# A minibinder for a hemerythrin-like protein

The binder covers a helical face of a hemerythrin-like domain-containing protein from a Flavobacteriales bacterium, along with neighbouring loops near the ends of the chain. This surface mixes histidines, small hydrophobic side chains and positive charges. All structures and effects described here come from computer predictions of the interface, not from measurement.

Target sequence: MTKKAPQKRATELVSLSHEHHHALVFCVRLKKASQTTPEITQNYVRYFWENHISSHFDNEEKYLLHLIPTALLKEQFLSEHNEIRVLINKLLTSAEEVMNNALLLSEKLNQHIRFEERILFPEIEKFASKKELQAVALQLNKSADCPVFFPEFWK

Starting binder, 94 residues: MSKEELLEELKRLARKMRELFRRGIPLRNSEEHKDFISVIQIYADEDDDAADEVAEALFDNTRATSYEEFVEKTKEELGGKSELAREVIEVLEA

Backbone model:
Amino acid sequence: MTKKAPQKRATELVSLSHEHHHALVFCVRLKKASQTTPEITQNYVRYFWENHISSHFDNEEKYLLHLIPTALLKEQFLSEHNEIRVLINKLLTSAEEVMNNALLLSEKLNQHIRFEERILFPEIEKFASKKELQAVALQLNKSADCPVFFPEFWK
Amino acid sequence: MSKEELLEELKRLARKMRELFRRGIPLRNSEEHKDFISVIQIYADEDDDAADEVAEALFDNTRATSYEEFVEKTKEELGGKSELAREVIEVLEA
């Protein structure tokens, strides 16, 4: 895969990229979990999962998967989604190592989003027809609302 | 798009965000704010730490009640930490 030069995101995928930006900020804030308790950290991860990232992953799997041009990219996409789901479940169901798991989640989600933005989406844009992209856009909602969580422990 | 074209797009979006405040339209959840952050991610050219820092600050301050408050709080939070932060503040202040 060639590194993509600074290029505009296909209009049909912009809403997903907006959601990616929310998730990147979530990752930055989650790295500051040491400023708060394990319980608040778990509540923050639960909030973001339930209100933002779960539906984002579901929509990508439902509407983008068939447009991914190679088996290798499909495998990475699905594997990283599963890895993140497993880690979130572990973090939410066990008080043990909440802070270490929060840092790991921050790293894994950040890496996954950059994979999608820098590799996956460009390959989809390169090989999907305009008609296929437009069909995806009809299924996607407008960009998600900005996340809101209290306490703002990252400040 | 070239860096110069991206910079012009950032300036255009900053003007649109300023207009939202003048019209009493919330910056929070606006397409202009979202698009501004999208262009910053491209403009940063894989300087990930700087891009993340700037995006966090731009999201942290969307509850500001005026464009001037938004810019001042964002500038305070960024503190000149990176060249990207400095460039973004210059765009917002222009």

## The binder's third helix and its neighbours

What does D48N/E56R do to the starting design? Binder Asp48 forms salt bridges with target Arg114 and Arg118, while Glu56 lies against target Val25 and Val28 and pairs with Lys32. The variant is predicted to impair binding severely, and no reliable pose emerges. Removing two negative charges and adding a positive one probably suits this basic surface poorly.

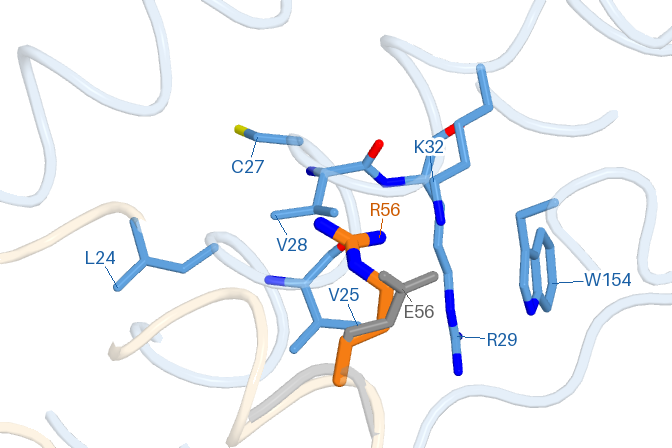
E56R overlaid on the earlier pose near target Val25, Val28, Arg29 and Lys32, with the old side chain gray, the new one orange and target residues blue. Dashes in these pictures mark polar contacts in a single prediction; the description keeps to bonds found in a majority of the models.

How does E46D/D60A fare? Binder Glu46 rests on target Arg118, and Asp60 pairs with Arg29 and hydrogen-bonds to Trp154 and Lys155. Predicted binding is greatly impaired. Asp46 only grazes target Lys3, Ala60 hardly reaches Arg29 or Lys155, and binder Glu56 trades Lys32 for Arg29. Losing the polar network at position 60 is a likely cause.

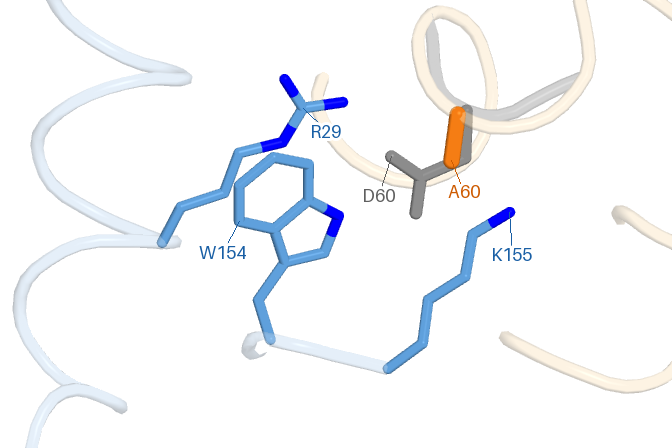
D60A beside target Arg29, Trp154 and Lys155.

What about I42E/F59Y/D60N? Binder Ile42 touches target Pro6, Phe59 sits against His21, His22, Val25 and Cys146, and Asp60 links Arg29, Trp154 and Lys155. These swaps are predicted to improve binding greatly, making this the best design so far. Glu42 just brushes target Gln7, Tyr59 adds a hydrogen bond to His22, and Asn60 keeps the same three partners. The new bond and extra negative charge at 42 may both help, but neither is tested alone.

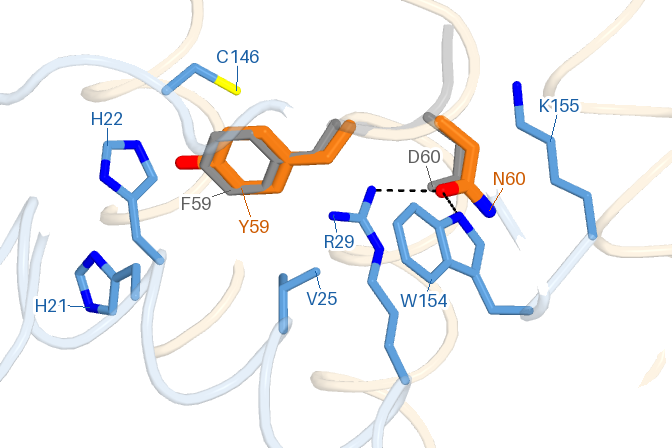
F59Y and D60N among target His22, Val25, Arg29, Cys146, Trp154 and Lys155.

## The rim around target His18

What follows from L6R/E31Y? In the best design so far, binder Leu6 has no lasting contact, and Glu31 hydrogen-bonds to target Ser143. Binding is predicted to suffer badly. Arg6 also finds no steady partner, while Tyr31 leans on target His18. Binder contacts with Cys146, His21 and Arg118 disappear, and binder Glu42 nears the like charge of target Glu117, suggesting a wider disturbance.

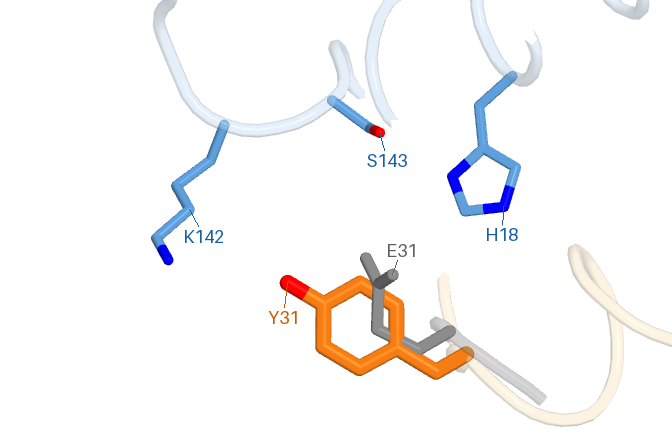
E31Y near target His18, Lys142 and Ser143.

How does the interface respond to N29Y/K34S/D52L? Binder Asn29 holds target Asp145 and the Cys146 backbone, Lys34 contacts His18 and the Ala144 backbone, and Asp52 engages Val28, Asn110 and Arg114. The prediction is much weaker binding, in a different pose. Tyr29 and Ser34 now meet target Val14, and Leu52 meets Leu24. The lost polar bonds probably helped position the binder.

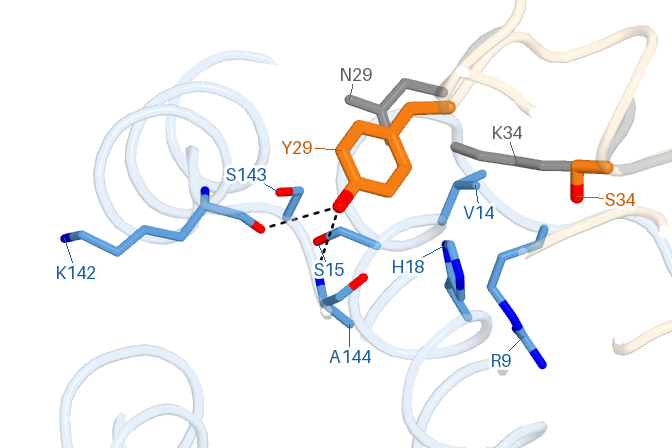
N29Y and K34S near target Val14, Ser15, His18 and Lys142, with the old binder overlaid on the variant's pose.

## Contacts along the target's basic side chains

What is the effect of E42K/E56A? Binder Glu42 skims target Gln7, and Glu56 lies across Val25, Val28 and Arg29 while pairing with Lys32. The pair is predicted to impair binding. Lys42 lightly touches target Gln7 and Arg9, and Ala56 retains only Val28. Placing lysine near arginine may be unfavorable, though the lost salt bridge could also matter.

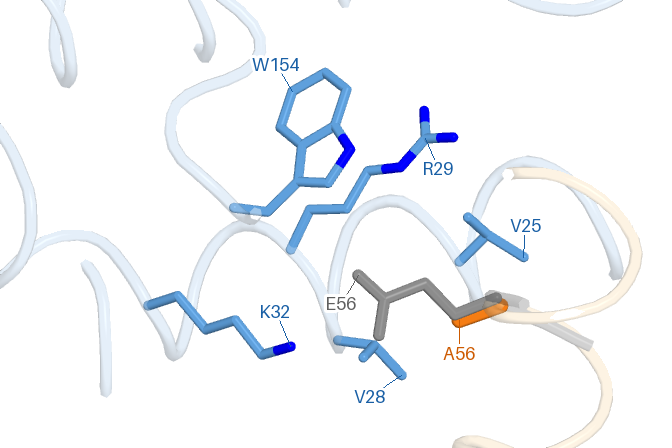
E56A facing target Val25, Val28, Arg29 and Lys32.

Where does D48R/N60D lead? Binder Asp48 bridges target Arg114 and Arg118, and Asn60 bonds to Arg29, Trp154 and Lys155. Predicted binding falls sharply, with no dependable pose. Aspartate at 60 was accommodated in the starting design, so the likelier cause is Arg48 facing two target arginines.

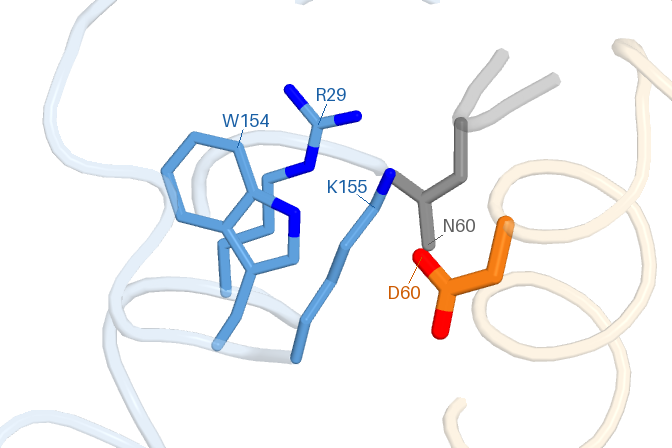
N60D with target Arg29, Trp154 and Lys155.

What happens with E46M/N60G? Binder Glu46 pairs with target Lys4 and touches Arg118, while Asn60 makes its three hydrogen bonds. This variant is predicted to impair binding heavily. Met46 has no consistent partner, Gly60 scarcely meets target Arg29 or Lys155, and binder Glu56 again switches from Lys32 to Arg29. Like alanine, glycine lacks the polar side chain this site appears to need.

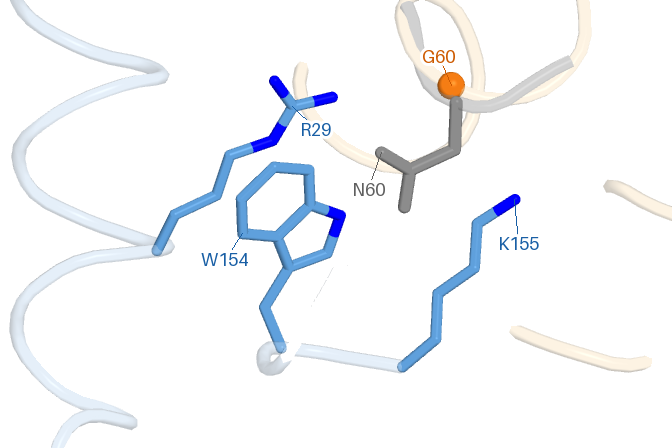
N60G next to target Arg29, Trp154 and Lys155.

How does Q41L/E46Q/Y59W compare? Binder Gln41 contacts target His21 and bonds to Arg114, Glu46 meets Lys4 and Arg118, and Tyr59 bonds to His22 while resting on Val25 and Cys146. Binding is predicted to weaken. Leu41 touches target His21 and Leu24, Gln46 keeps Arg118, and Trp59 keeps tyrosine's neighbours. Each swap gives up a hydrogen bond or salt bridge, which the added packing may not repay.

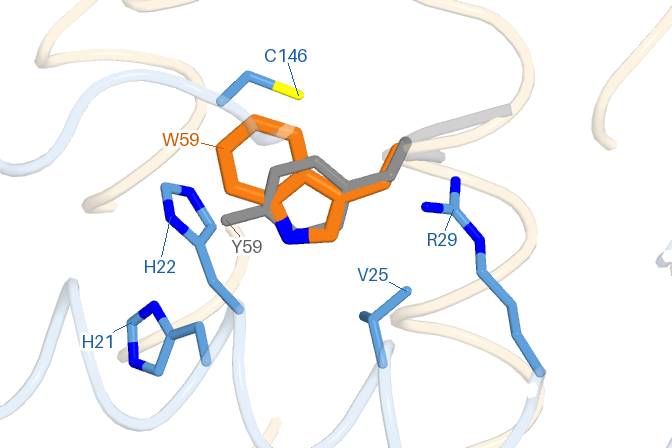
Y59W against target His22, Val25 and Cys146.

What comes of E42L/E56R? Binder Glu42 has only a faint contact with target Gln7, whereas Glu56 touches Val25, Val28, Arg29 and Lys32. The swaps are predicted to impair binding drastically, and the binder cannot be placed with confidence. Both variants carrying Arg56 behave this way, consistent with repulsion from target Arg29 and Lys32.

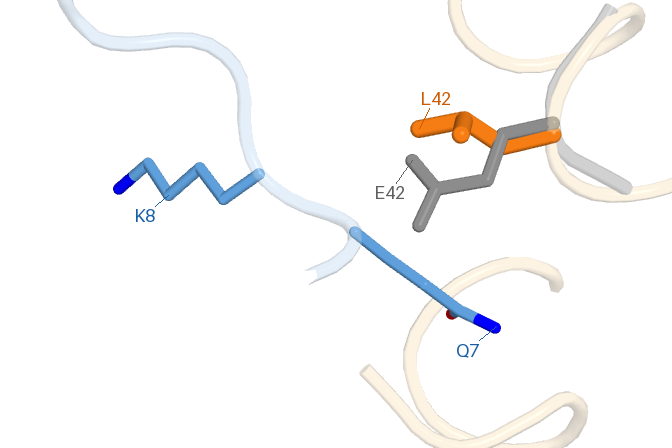
E42L overlaid on the earlier pose near target Gln7 and Lys8.

## The face around target His21 and Val25

What does Q41F/E56A bring? Binder Gln41 meets target His21 and Arg114, and Glu56 covers Val25, Val28 and Arg29 and pairs with Lys32. The variant is predicted to improve binding and becomes the best design so far, keeping the earlier three swaps. Phe41 settles on target His21 and Leu24, and Ala56 on both valines. Binder Asp45 gains a backbone hydrogen bond with target Arg118, although bonds to His18, His21 and Ala144 are lost. Since E56A also appeared in a weaker variant, the phenylalanine's packing is the more plausible source of the gain.

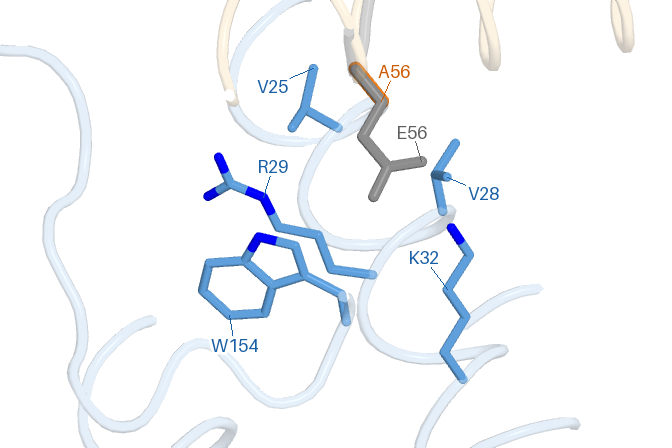
E56A near target Val25, Val28, Arg29 and Lys32.

How does I37Y/E46Y turn out? Binder Ile37 rests on target His21, and Glu46 now only grazes Arg118. A large loss of binding is predicted. Tyr37 hardly touches target His21, Tyr46 lies against Arg118, and binder Ala56 loses Val25. Poorer packing and one fewer negative charge may contribute, but these contacts do not fully explain the drop.

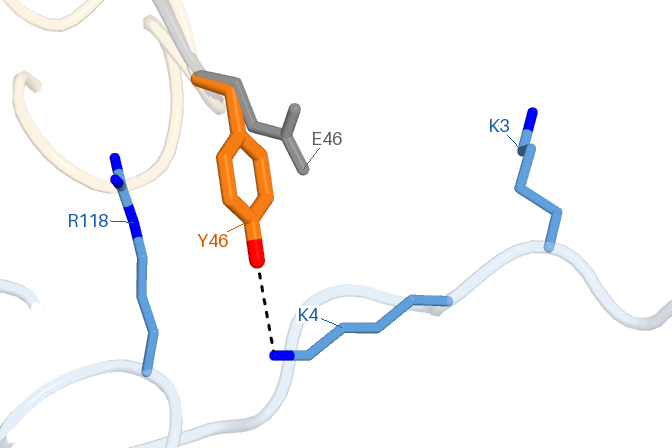
E46Y near target Lys3, Lys4 and Arg118.

What results from N29Q/D48W/A56Y? Binder Asn29 contacts target Asp145 and Cys146, Asp48 pairs with Arg114 and Arg118, and Ala56 sits on Val25 and Val28. Together the swaps are predicted to impair binding severely, leaving no trustworthy pose. Tryptophan cannot form aspartate's salt bridges, and two large rings may crowd the interface.

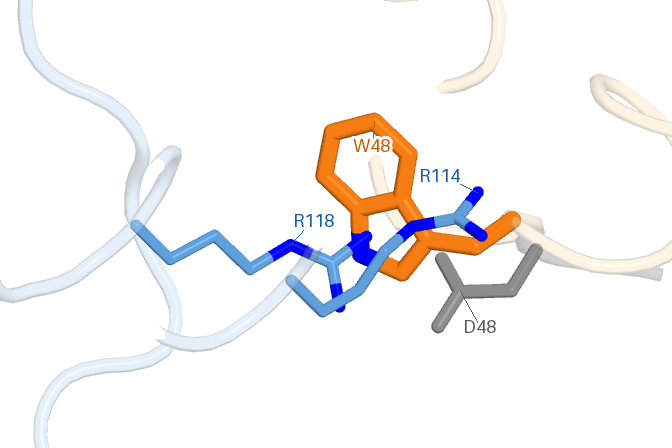
D48W overlaid on the earlier pose beside target Arg114 and Arg118.

What about S38N/F41Y/E42R? Binder Ser38 brushes target His18 and His21, Phe41 covers His21 and Leu24, and Glu42 skims Gln7. Here the prediction is impaired binding. Asn38 meets target His21, Tyr41 keeps both partners, and Arg42 lies against Lys8. As with Lys42, a positive charge near the target's basic N-terminal stretch may be the cost.

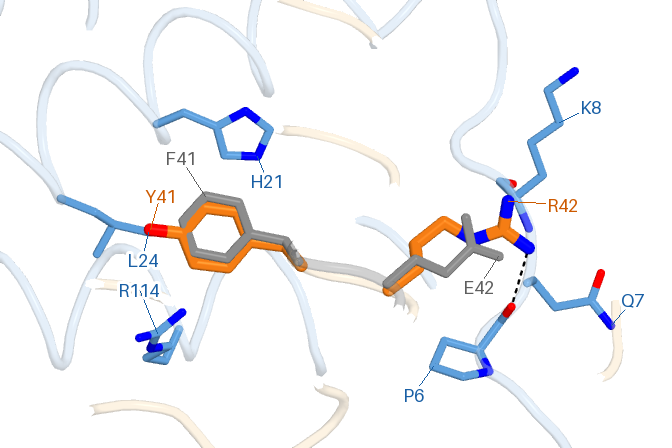
F41Y and E42R with target Gln7, Lys8, His21 and Leu24.

How does K34L/Y59D perform? Binder Lys34 touches target His18, and Tyr59 spans His22, Val25 and Cys146. Predicted binding is far weaker. Leu34 keeps target His18, while Asp59 keeps Val25 and pairs with Arg29 but loses His22 and Cys146. Binder Arg28 also approaches target Arg29, a like charge. The new salt bridge seems a poor substitute for the ring's packing.

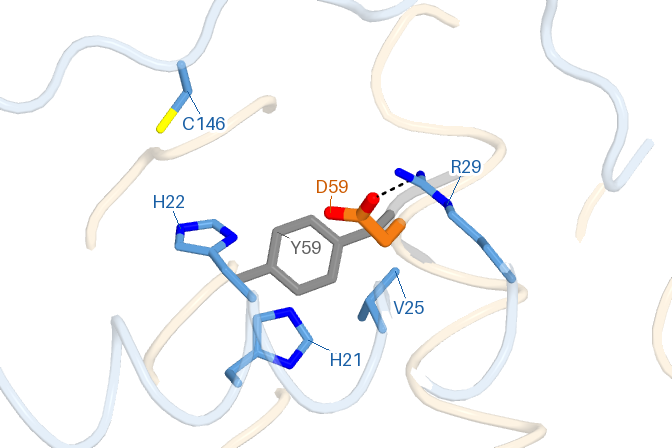
Y59D among target His22, Val25, Arg29 and Cys146.

What is the effect of I37V/N60D? Binder Ile37 contacts target His21, and Asn60 bonds to Arg29, Trp154 and Lys155. Predicted binding is essentially unchanged, so the best design so far stands. Val37 still touches target His21, and Asp60 pairs with Arg29 and bonds to Trp154. Both conservative swaps seem tolerated, which suggests that D60N contributed little to the earlier gain.

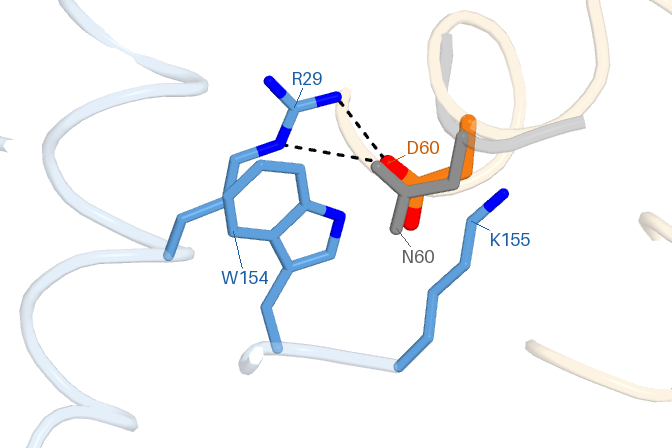
N60D alongside target Arg29, Trp154 and Lys155.

## The whole interface

The best design overall carries Q41F/I42E/E56A/F59Y/D60N. Its interface is modelled with confidence, and it is predicted to bind far better than the starting design.

Final binder: MSKEELLEELKRLARKMRELFRRGIPLRNSEEHKDFISVIFEYADEDDDAADEVAAALYNNTRATSYEEFVEKTKEELGGKSELAREVIEVLEA

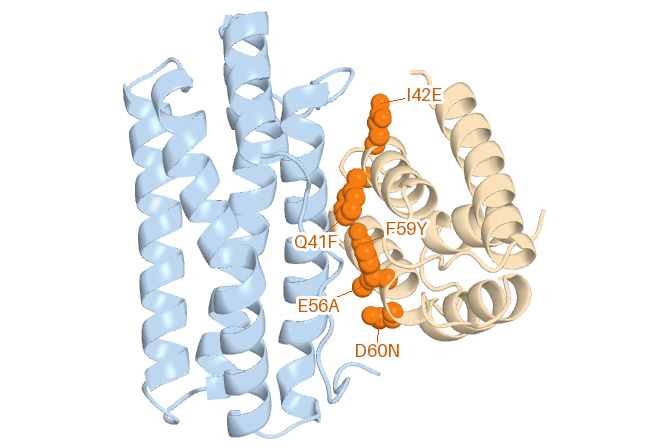
The final complex, with the target pale blue, the binder pale orange and side chains that differ from the start as orange spheres.

Because every variant combines swaps, preferences at single positions remain inferences. The predictions favor a hydrophobic centre: Phe41 on target His21 and Leu24, isoleucine or valine at 37 on His21, Ala56 on Val25 and Val28, and Tyr59 across His22, Val25 and Cys146. Around it they favor Asp48 and Asp52 facing target Arg114 and its neighbours, Asn29 at the Cys146 backbone, and asparagine or aspartate at 60 for Arg29 and Trp154. Glutamates at binder positions 42 and 46 are also preferred, despite their light contacts.

The predictions argue against positive charge at binder positions 42, 48 and 56, bulky rings at 37, 48 and 56, replacing the ring at 59 with aspartate, and a side chain at 60 too small to make its hydrogen bonds.